Target, adenylate kinase from Streptococcus thermophilus: MNLLIMGLPGAGKGTQAAKIVEEFGVAHISTGDMFRAAMANQTEMGRLAKSFIDKGELVPDEVTNGIVKERLAESDIAEKGFLLDGYPRTIEQAHALDETLKALDIKLDGVINIEVNPESLVERLSGRFICRSCGSTYHKVFNPTKVEGTCDVCGGHEFFQREDDKPETVKRRLDVNIAQGEPIIAHYRELGLVSDIQGNQDIDDVFADVKKAIAAIK

Starting design, a 74-residue minibinder: LREHLEKKSHEQLVKFLQNLVYIYDGEEAYEAFEKQLAKVGFPEVGVDGVEKLSREQLIFVIVNYIADIERMIQ

Modelled complex:
């Protein structure tokens, strides 16, 4: 079973990815794990990536795509299948993935897209506030102070919300992330591979819908 | 590394840091990144908000974040 998982920041993608890996025994492939492994093992692409980083230069997509190809060619992928998490992040990378899968004779079985109402994400992300004295983080709903107005850690009484956590800023950031992801999702929709999952549910209910979607993949 | 970073514009440093966070994706790596943000007074700016940092703050975060990641790889 060969899957992609996609979703906006705060949509619960990481939690669902962990549950998919546990339930279905697929190899979890994150970009971070691939880069760390390539660098630790000093592969050609890993050494090339490090050379760009050491010079303060962006790692070219060619190198990133090469690291993905190295990982997907490993024998555990043929045995277990995979769940790709965090790649592709651009339409160019999606096309490179399609070419890599074709070259390796691998079929992509589906794309699990965790959708959350952007208004709900704004509300969730904009509820954070921080103790000015010690920097401890709280959330108005999910992690409030024990005593209103008093920091649990240092006893301070002054709090602030960063500009990036204000609703209008969060909304604009989410709009940018939606626009960046939209061409990628559209590409896989045209291929008939996308399963849209309602992320505005308890974790276990979201996973129940994920399992139904995976069971429906032929 | 620092010598190369001191030649870059604010925009280039932002893009470089964002690319690093993308590359080293993962909970442990992201915690290291947030730790460095806290040291320059921006504890929960996030990867999308690093443009608020000054050039000097960006260079500090980049250098120390890479050092933290290299210790994790070993």
């Amino acid at each position: 079973m060969n899957l992609l998982i996609m979703g906006l920041p705060g949509a619960g993608k990481g939690t669902q990815a962990a549950k998919i890996v546990e339930e279905f025994g697929v190899a979890h492939i994150s970009t971070g794990d691939m880069f760390r492994a390539a660098m630790a093992n000093q592969t050609e692409m890993g050494r090339l990536a490090k050379s760009f980083i050491d010079k303060g230069e962006l790692v070219p997509d060619e190198v990133t795509n090469g690291i993905v190809k190295e990982r997907l060619a490993e024998s555990d992928i043929a045995e277990k299948g995979f769940l790709l998490d965090g790649y592709p992040r651009t339409i160019e990378q999606a096309h490179a993935l399609d070419e890599t899968l074709k070259a390796l004779d691998i079929k992509l079985d589906g794309v699990i897209n965790i959708e959350v109402n952007p208004e709900s994400l704004v509300e969730r992300l904009s509820g954070r506030f921080i103790c000015r004295s010690c920097g401890s983080t709280y959330h108005k709903v999910f992690n409030p102070t024990k005593v209103e107005g008093t920091c649990d850690v240092c006893g301070g009484h002054e709090f602030f919300q960063r500009e990036d956590d204000k609703p209008e800023t969060v909304k604009r950031r989410l709009d940018v992330n939606i626009a960046q992801g939209e061409p990628i999702i559209a590409h896989y929709r045209e291929l008939g591979l996308v399963s849209d999952i309602q992320g505005n549910q308890d974790i276990d209910d979201v996973f129940a819908d994920v399992k139904k979607a995976i069971a429906a993949i032929k | 590394l620092r010598e190369h970073l001191e030649k870059k514009s604010h925009e280039q440093l932002v893009k470089f840091l964002q690319n690093l966070v993308y590359i080293y994706d993962g909970e442990e790596a992201y915690e290291a990144f947030e730790k460095q943000l806290a040291k320059v007074g921006f504890p929960e700016v996030g990867v999308d908000g690093v443009e608020k940092l000054s050039r000097e703050q960006l260079i500090f975060v980049i250098v120390n974040y890479i050092a933290d990641i290299e210790r994790m790889i070993q």

The site includes a hydrophobic patch formed by target Phe35, Met39, Ile53 and Val59, which is covered by binder Phe16, Leu20, Ile23 and Tyr24. Binder Asp25, Asp48 and Glu70 form salt bridges with target Arg89, Arg173 and Lys50, respectively. All structures and binding changes come from computational modelling of the interface, not from measurement. Edits always refer to the binder.

Candidate 1 combines p.Tyr24Phe and p.Asp48Tyr. Binder Tyr24 rests against target Met39 and Ile53, with a backbone hydrogen bond to Arg36, while binder Asp48 pairs with target Arg173. The edits are predicted to stabilize the complex slightly, and this candidate becomes the running best. Phe24 contacts target Phe35, Arg36, Met39 and Ile53, and binder Tyr48 lies against target Asp164 and Arg173. Fuller nonpolar packing may outweigh the lost salt bridge, although neither edit is tested alone.

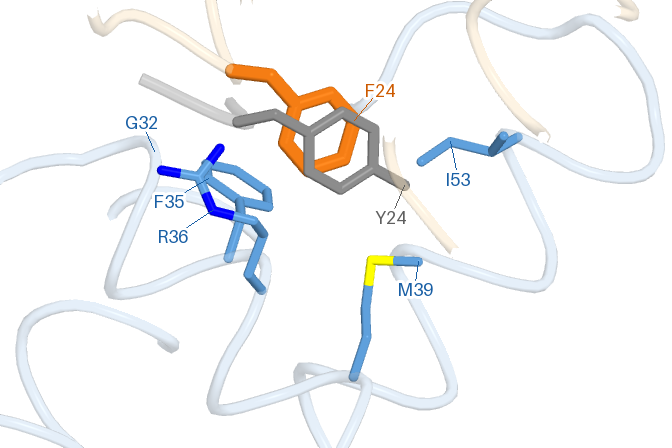
The p.Tyr24Phe edit, with the old side chain gray, the new one orange, and target residues including Phe35, Arg36, Met39 and Ile53 blue. Dashes in these pictures mark polar contacts in a single prediction; the text goes by what most predictions agree on, which may be fewer bonds.

Candidate 2 carries p.Phe24Ser and p.Pro43Asn, replacing the ring in the hydrophobic patch and a loop proline that grazes target Arg132 and Phe160. It is predicted to destabilize the complex and is set aside. Ser24 hydrogen-bonds to target Arg36, and binder Asn43 contacts target Phe160 and Arg162. These gains probably cannot repay the loss of aromatic packing.

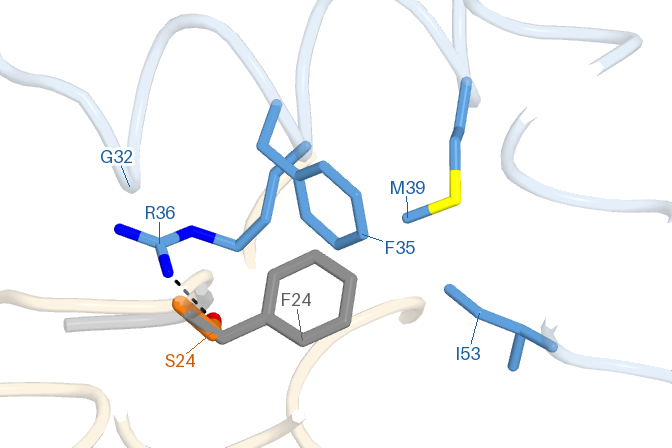
The p.Phe24Ser edit among target Phe35, Arg36, Met39 and Ile53.

Candidate 3 alters the second helix with p.Lys15Ala, p.Asn19Gln and p.Tyr22Glu. Lys15 brushes target Leu58, Asn19 touches that leucine and hydrogen-bonds to the target Val59 backbone, and Tyr22 lies against target Arg89. Together they are predicted to stabilize the complex, and all three edits enter the running best. Gln19 keeps the hydrogen bond and adds packing against target Val59, while Glu22 forms a salt bridge with target Arg89. Longer reach and complementary charge are plausible causes, since Ala15 remains peripheral.

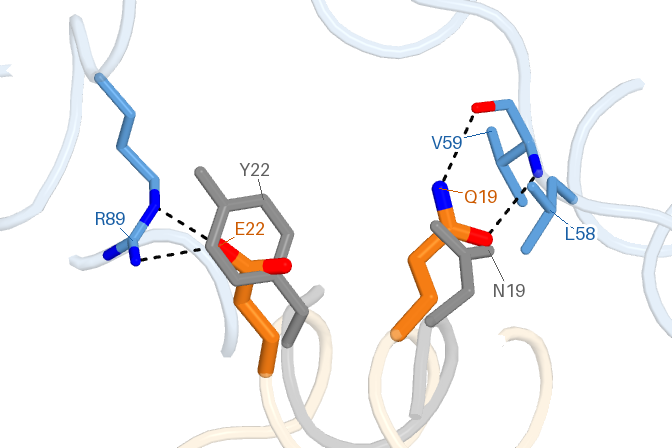
The p.Asn19Gln and p.Tyr22Glu edits beside target Leu58, Val59 and Arg89.

Candidate 4 introduces p.Lys8Gln and p.Val45Arg at loop positions that lightly touch target Lys55 to Glu57 and target Glu163 and Asp164, respectively. Predicted stability is essentially unchanged, so the running best stands. Gln8 hydrogen-bonds to the target Gly56 backbone, and Arg45 meets target Phe160 and Glu163. Binder Glu44 loses those same two partners and its salt bridge, suggesting an even exchange.

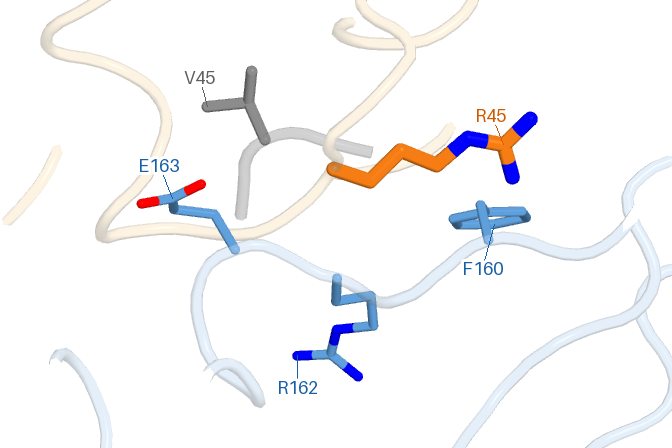
The p.Val45Arg edit near target Phe160, Arg162 and Glu163.

Candidate 5 pairs p.Ala15Glu with p.Glu44Pro. Ala15 skims target Leu58, whereas loop residue Glu44 has a salt bridge to target Arg132, packing with Phe160 and a backbone hydrogen bond to Glu163. The pair is predicted to stabilize the complex and is carried forward. Glu15 stays marginal and Pro44 keeps only target Phe160, but binder Phe42 now settles against target Arg132 and Phe160. Proline may stiffen the loop in a useful shape, though its contribution is not isolated.

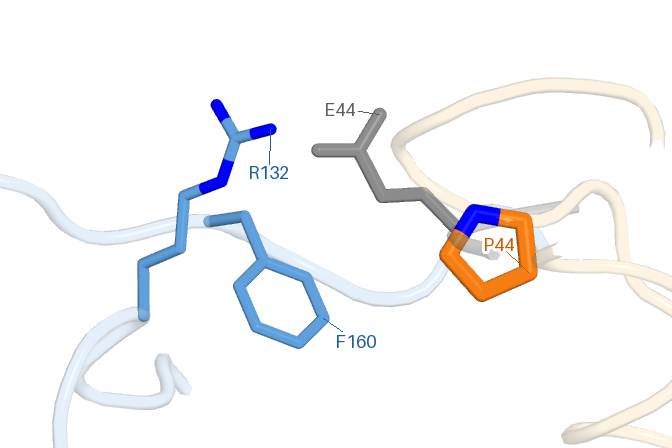
The p.Glu44Pro edit beside target Arg132 and Phe160.

Candidate 6 contains p.His4Arg and p.Ile73Met. His4, in the first helix, touches target Lys55, and Ile73, in the fifth, touches target Arg36, Met39 and Ala40. The edits are predicted to leave stability about the same and are not kept. Arg4 retains its partner, while Met73 loses target Ala40, a small loss that added packing elsewhere may offset.

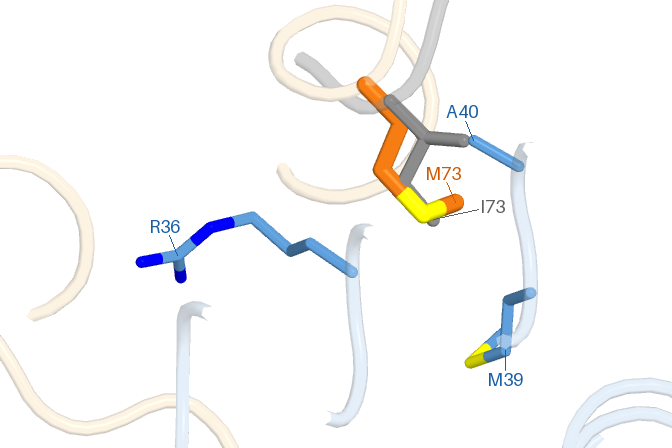
The p.Ile73Met edit with target Arg36, Met39 and Ala40.

Candidate 7 makes the edits p.Glu22Tyr and p.Lys52Asn. Glu22 pairs with target Arg89, and binder Lys52, in the fourth helix, has no lasting partner on the target. This combination is predicted to destabilize the complex and is dropped. Tyr22 keeps only a backbone hydrogen bond to the arginine. Because Asn52 also stays out of contact, the lost salt bridge and packing at position 22 are the likelier cause.

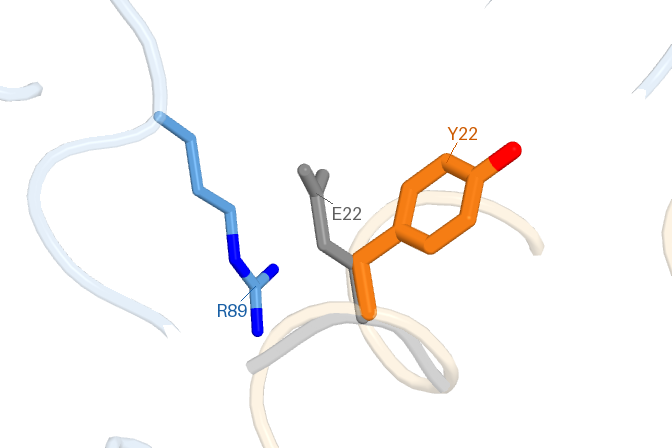
The p.Glu22Tyr edit next to target Arg89.

Candidate 8 enlarges two loop rings through p.Phe24Trp and p.Phe42Trp. Phe24 occupies the hydrophobic patch, and Phe42 leans on target Arg132 and Phe160. The larger rings are predicted to destabilize the complex, and neither is retained. Trp42 keeps both partners, but Trp24 loses target Phe35 and Arg36, and its binder neighbors Ile23 and Asp25 lose hydrogen bonds to target Gly32. Tryptophan may be too bulky at position 24.

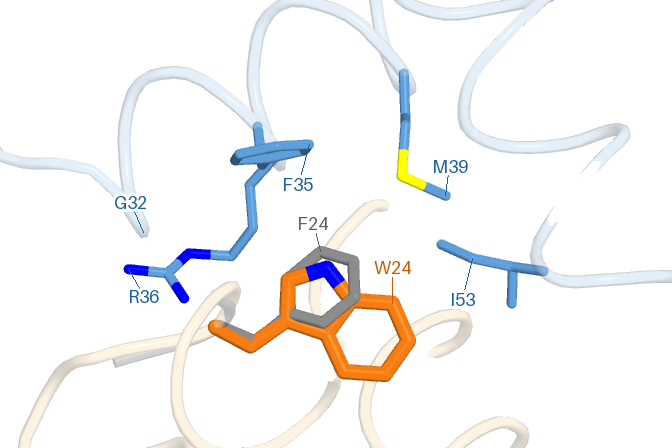
The p.Phe24Trp edit among target Gly32, Phe35, Arg36, Met39 and Ile53.

Candidate 9 combines p.Asp25Glu, p.Phe42Tyr and p.Pro44Glu. Loop residue Asp25 links the target Gly32 backbone and Arg89, while binder Phe42 and Pro44 together cover target Arg132 and Phe160. The set is predicted to destabilize the complex and is discarded. Glu25 keeps the salt bridge but loses target Gly32, Tyr42 disengages, and Glu44 regains its earlier contacts. Changes in either loop could be responsible.

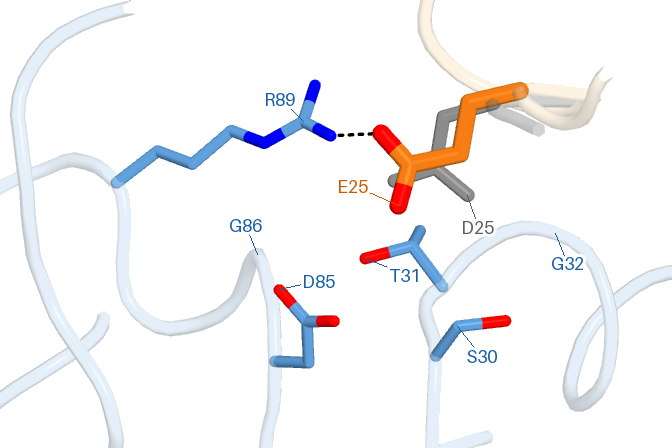
The p.Asp25Glu edit near target Gly32, Asp85, Gly86 and Arg89.

Candidate 10 couples p.Asp25Glu with p.Val61Ile, changing the same aspartate and a fifth-helix valine that makes no consistent contact with the target. It is predicted to destabilize the complex, leaving the running best in place. Glu25 still pairs with target Arg89, but both it and binder Ile23 lack their hydrogen bonds to target Gly32. The longer acid may shift the loop, or Ile61, still out of contact, may disturb the binder's own packing.

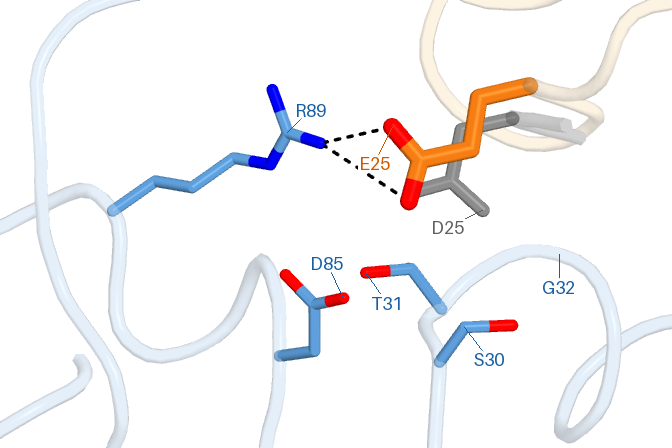
The p.Asp25Glu edit with target Ser30, Gly32, Asp85 and Arg89.

Candidate 11 joins p.Asp25Glu to p.Phe42Lys, replacing the partner of target Gly32 and Arg89 and the ring against target Arg132 and Phe160. Little change in stability is predicted, and the edits are not adopted. Glu25 holds the salt bridge and gains a backbone hydrogen bond to target Arg36, while the bonds to target Gly32 disappear and Lys42 disengages. Similar losses accompany the two preceding outcomes, so contacts alone do not explain the difference.

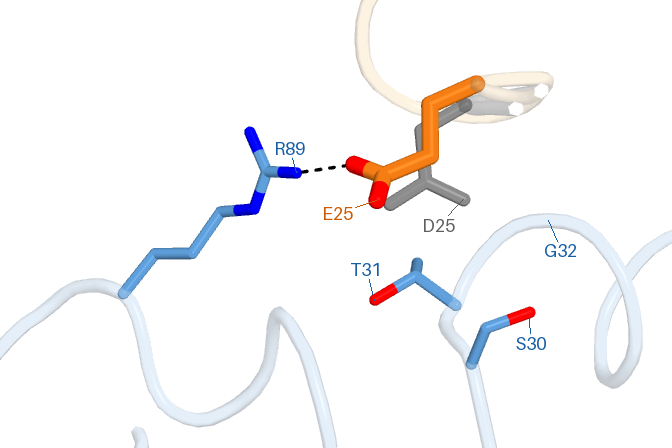
The p.Asp25Glu edit beside target Ser30, Thr31, Gly32 and Arg89.

Candidate 12 carries p.Glu15Gln, at the fringe of target Leu58, and p.Phe42Arg, at the ring against target Arg132 and Phe160. The complex is predicted to be about as stable as before, and the running best is unchanged. Gln15 remains peripheral, and Arg42 touches target Arg132 despite their like charges. An aromatic ring at binder position 42 thus appears dispensable.

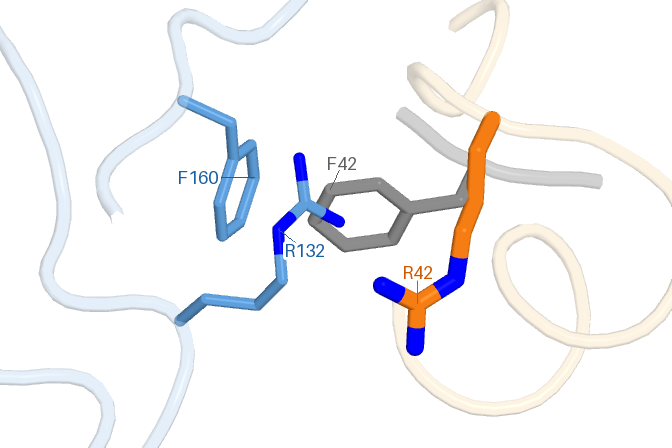
The p.Phe42Arg edit near target Arg132 and Phe160.

Candidate 13 introduces p.Gln19Tyr and p.Phe42Glu. Gln19 engages target Leu58 and Val59, and Phe42 engages target Arg132 and Phe160. These edits are predicted to destabilize the complex and are left behind. Tyr19 preserves the glutamine's contacts and Glu42 falls out of contact, while binder Ile23 loses target Val59 and binder Asp25 loses its salt bridge. The tyrosine may crowd its neighbors, although Glu42 could also contribute.

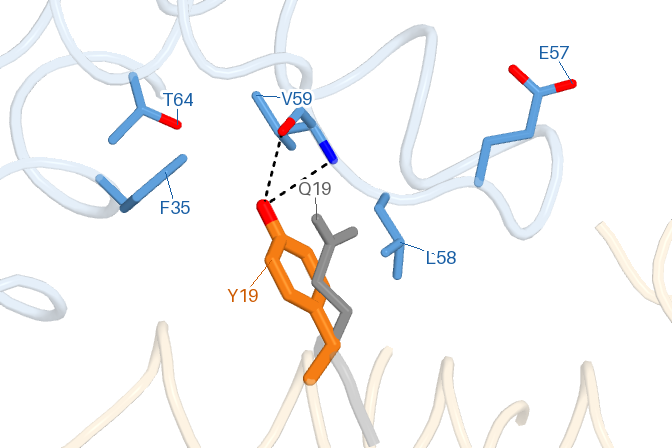
The p.Gln19Tyr edit among target Phe35, Glu57, Leu58, Val59 and Thr64.

Candidate 14 comprises p.His4Asp, p.Asp25Asn and p.Val47His. His4 touches target Lys55, Asp25 holds target Gly32 and Arg89, and the Val47 backbone hydrogen-bonds to target Asp164. The trio is predicted to destabilize the complex and is not kept. Asp4 and His47 preserve the old contacts, but Asn25 only grazes target Ser30 to Gly32, and binder Glu22 also loses its salt bridge. The loss of both charge pairs with target Arg89 is the probable cause.

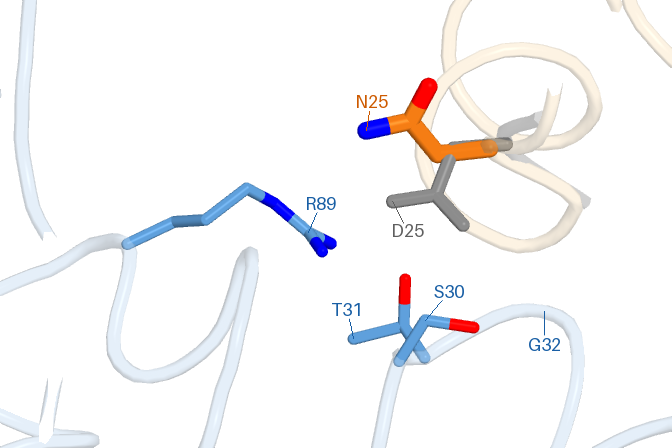
The p.Asp25Asn edit beside target Ser30, Thr31, Gly32 and Arg89.

Candidate 15 applies p.His4Lys and p.Asp25Tyr to the histidine against target Lys55 and the aspartate linking target Gly32 and Arg89. It is predicted to destabilize the complex severely and is rejected. Lys4 keeps its partner, whereas Tyr25 turns to target Arg36, and both salt bridges to target Arg89 vanish. Added bulk probably compounds the loss of charge.

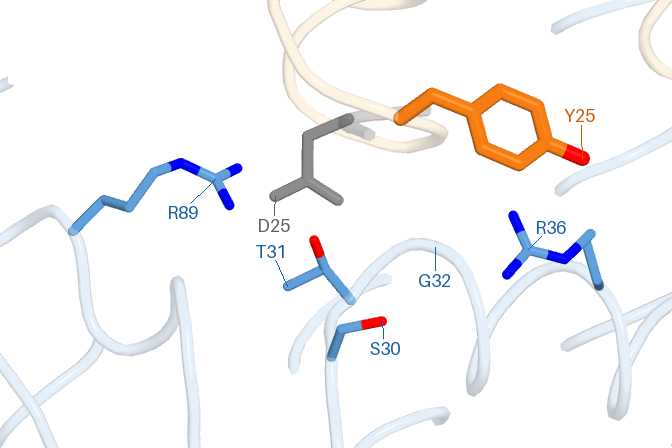
The p.Asp25Tyr edit near target Gly32, Arg36 and Arg89.

The best design overall is candidate 5, which is predicted to form a far more stable complex than the start. Its net edits are p.Lys15Glu, p.Asn19Gln, p.Tyr22Glu, p.Tyr24Phe, p.Glu44Pro and p.Asp48Tyr.

Final sequence: LREHLEKKSHEQLVEFLQQLVEIFDGEEAYEAFEKQLAKVGFPPVGVYGVEKLSREQLIFVIVNYIADIERMIQ

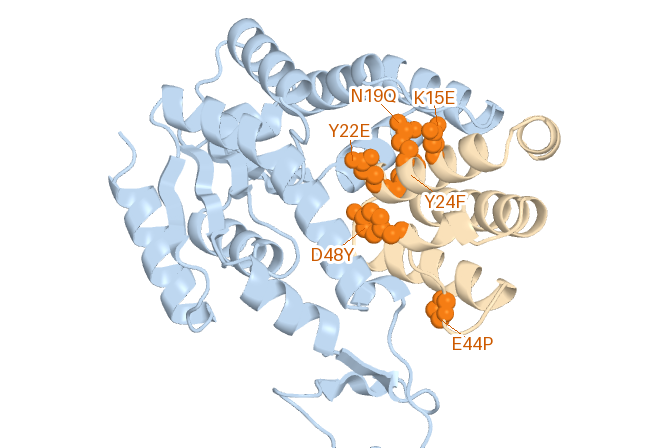
The final complex, with the target pale blue, the binder pale orange, and side chains that differ from the start as orange spheres.

Against this target, the predictions favor an interface built on the binder's second helix and the loop after it. Binder Phe16, Leu20, Ile23 and Phe24 supply nonpolar side chains for the patch around target Phe35 and Ile53, and binder Gln19 reaches the target Val59 backbone. Two binder acids, Glu22 and Asp25, pair with target Arg89, and glutamate at position 25 is at best neutral in the combinations tried. Binder Pro44 and Tyr48 extend the packing to target Phe160 and Arg173, although each is favored only alongside other edits. Binder positions 4, 15, 42 and 73 tolerate some variation. The predictions disfavor serine or tryptophan at position 24, probably a bulky ring at 19, and above all the removal of negative charge facing target Arg89.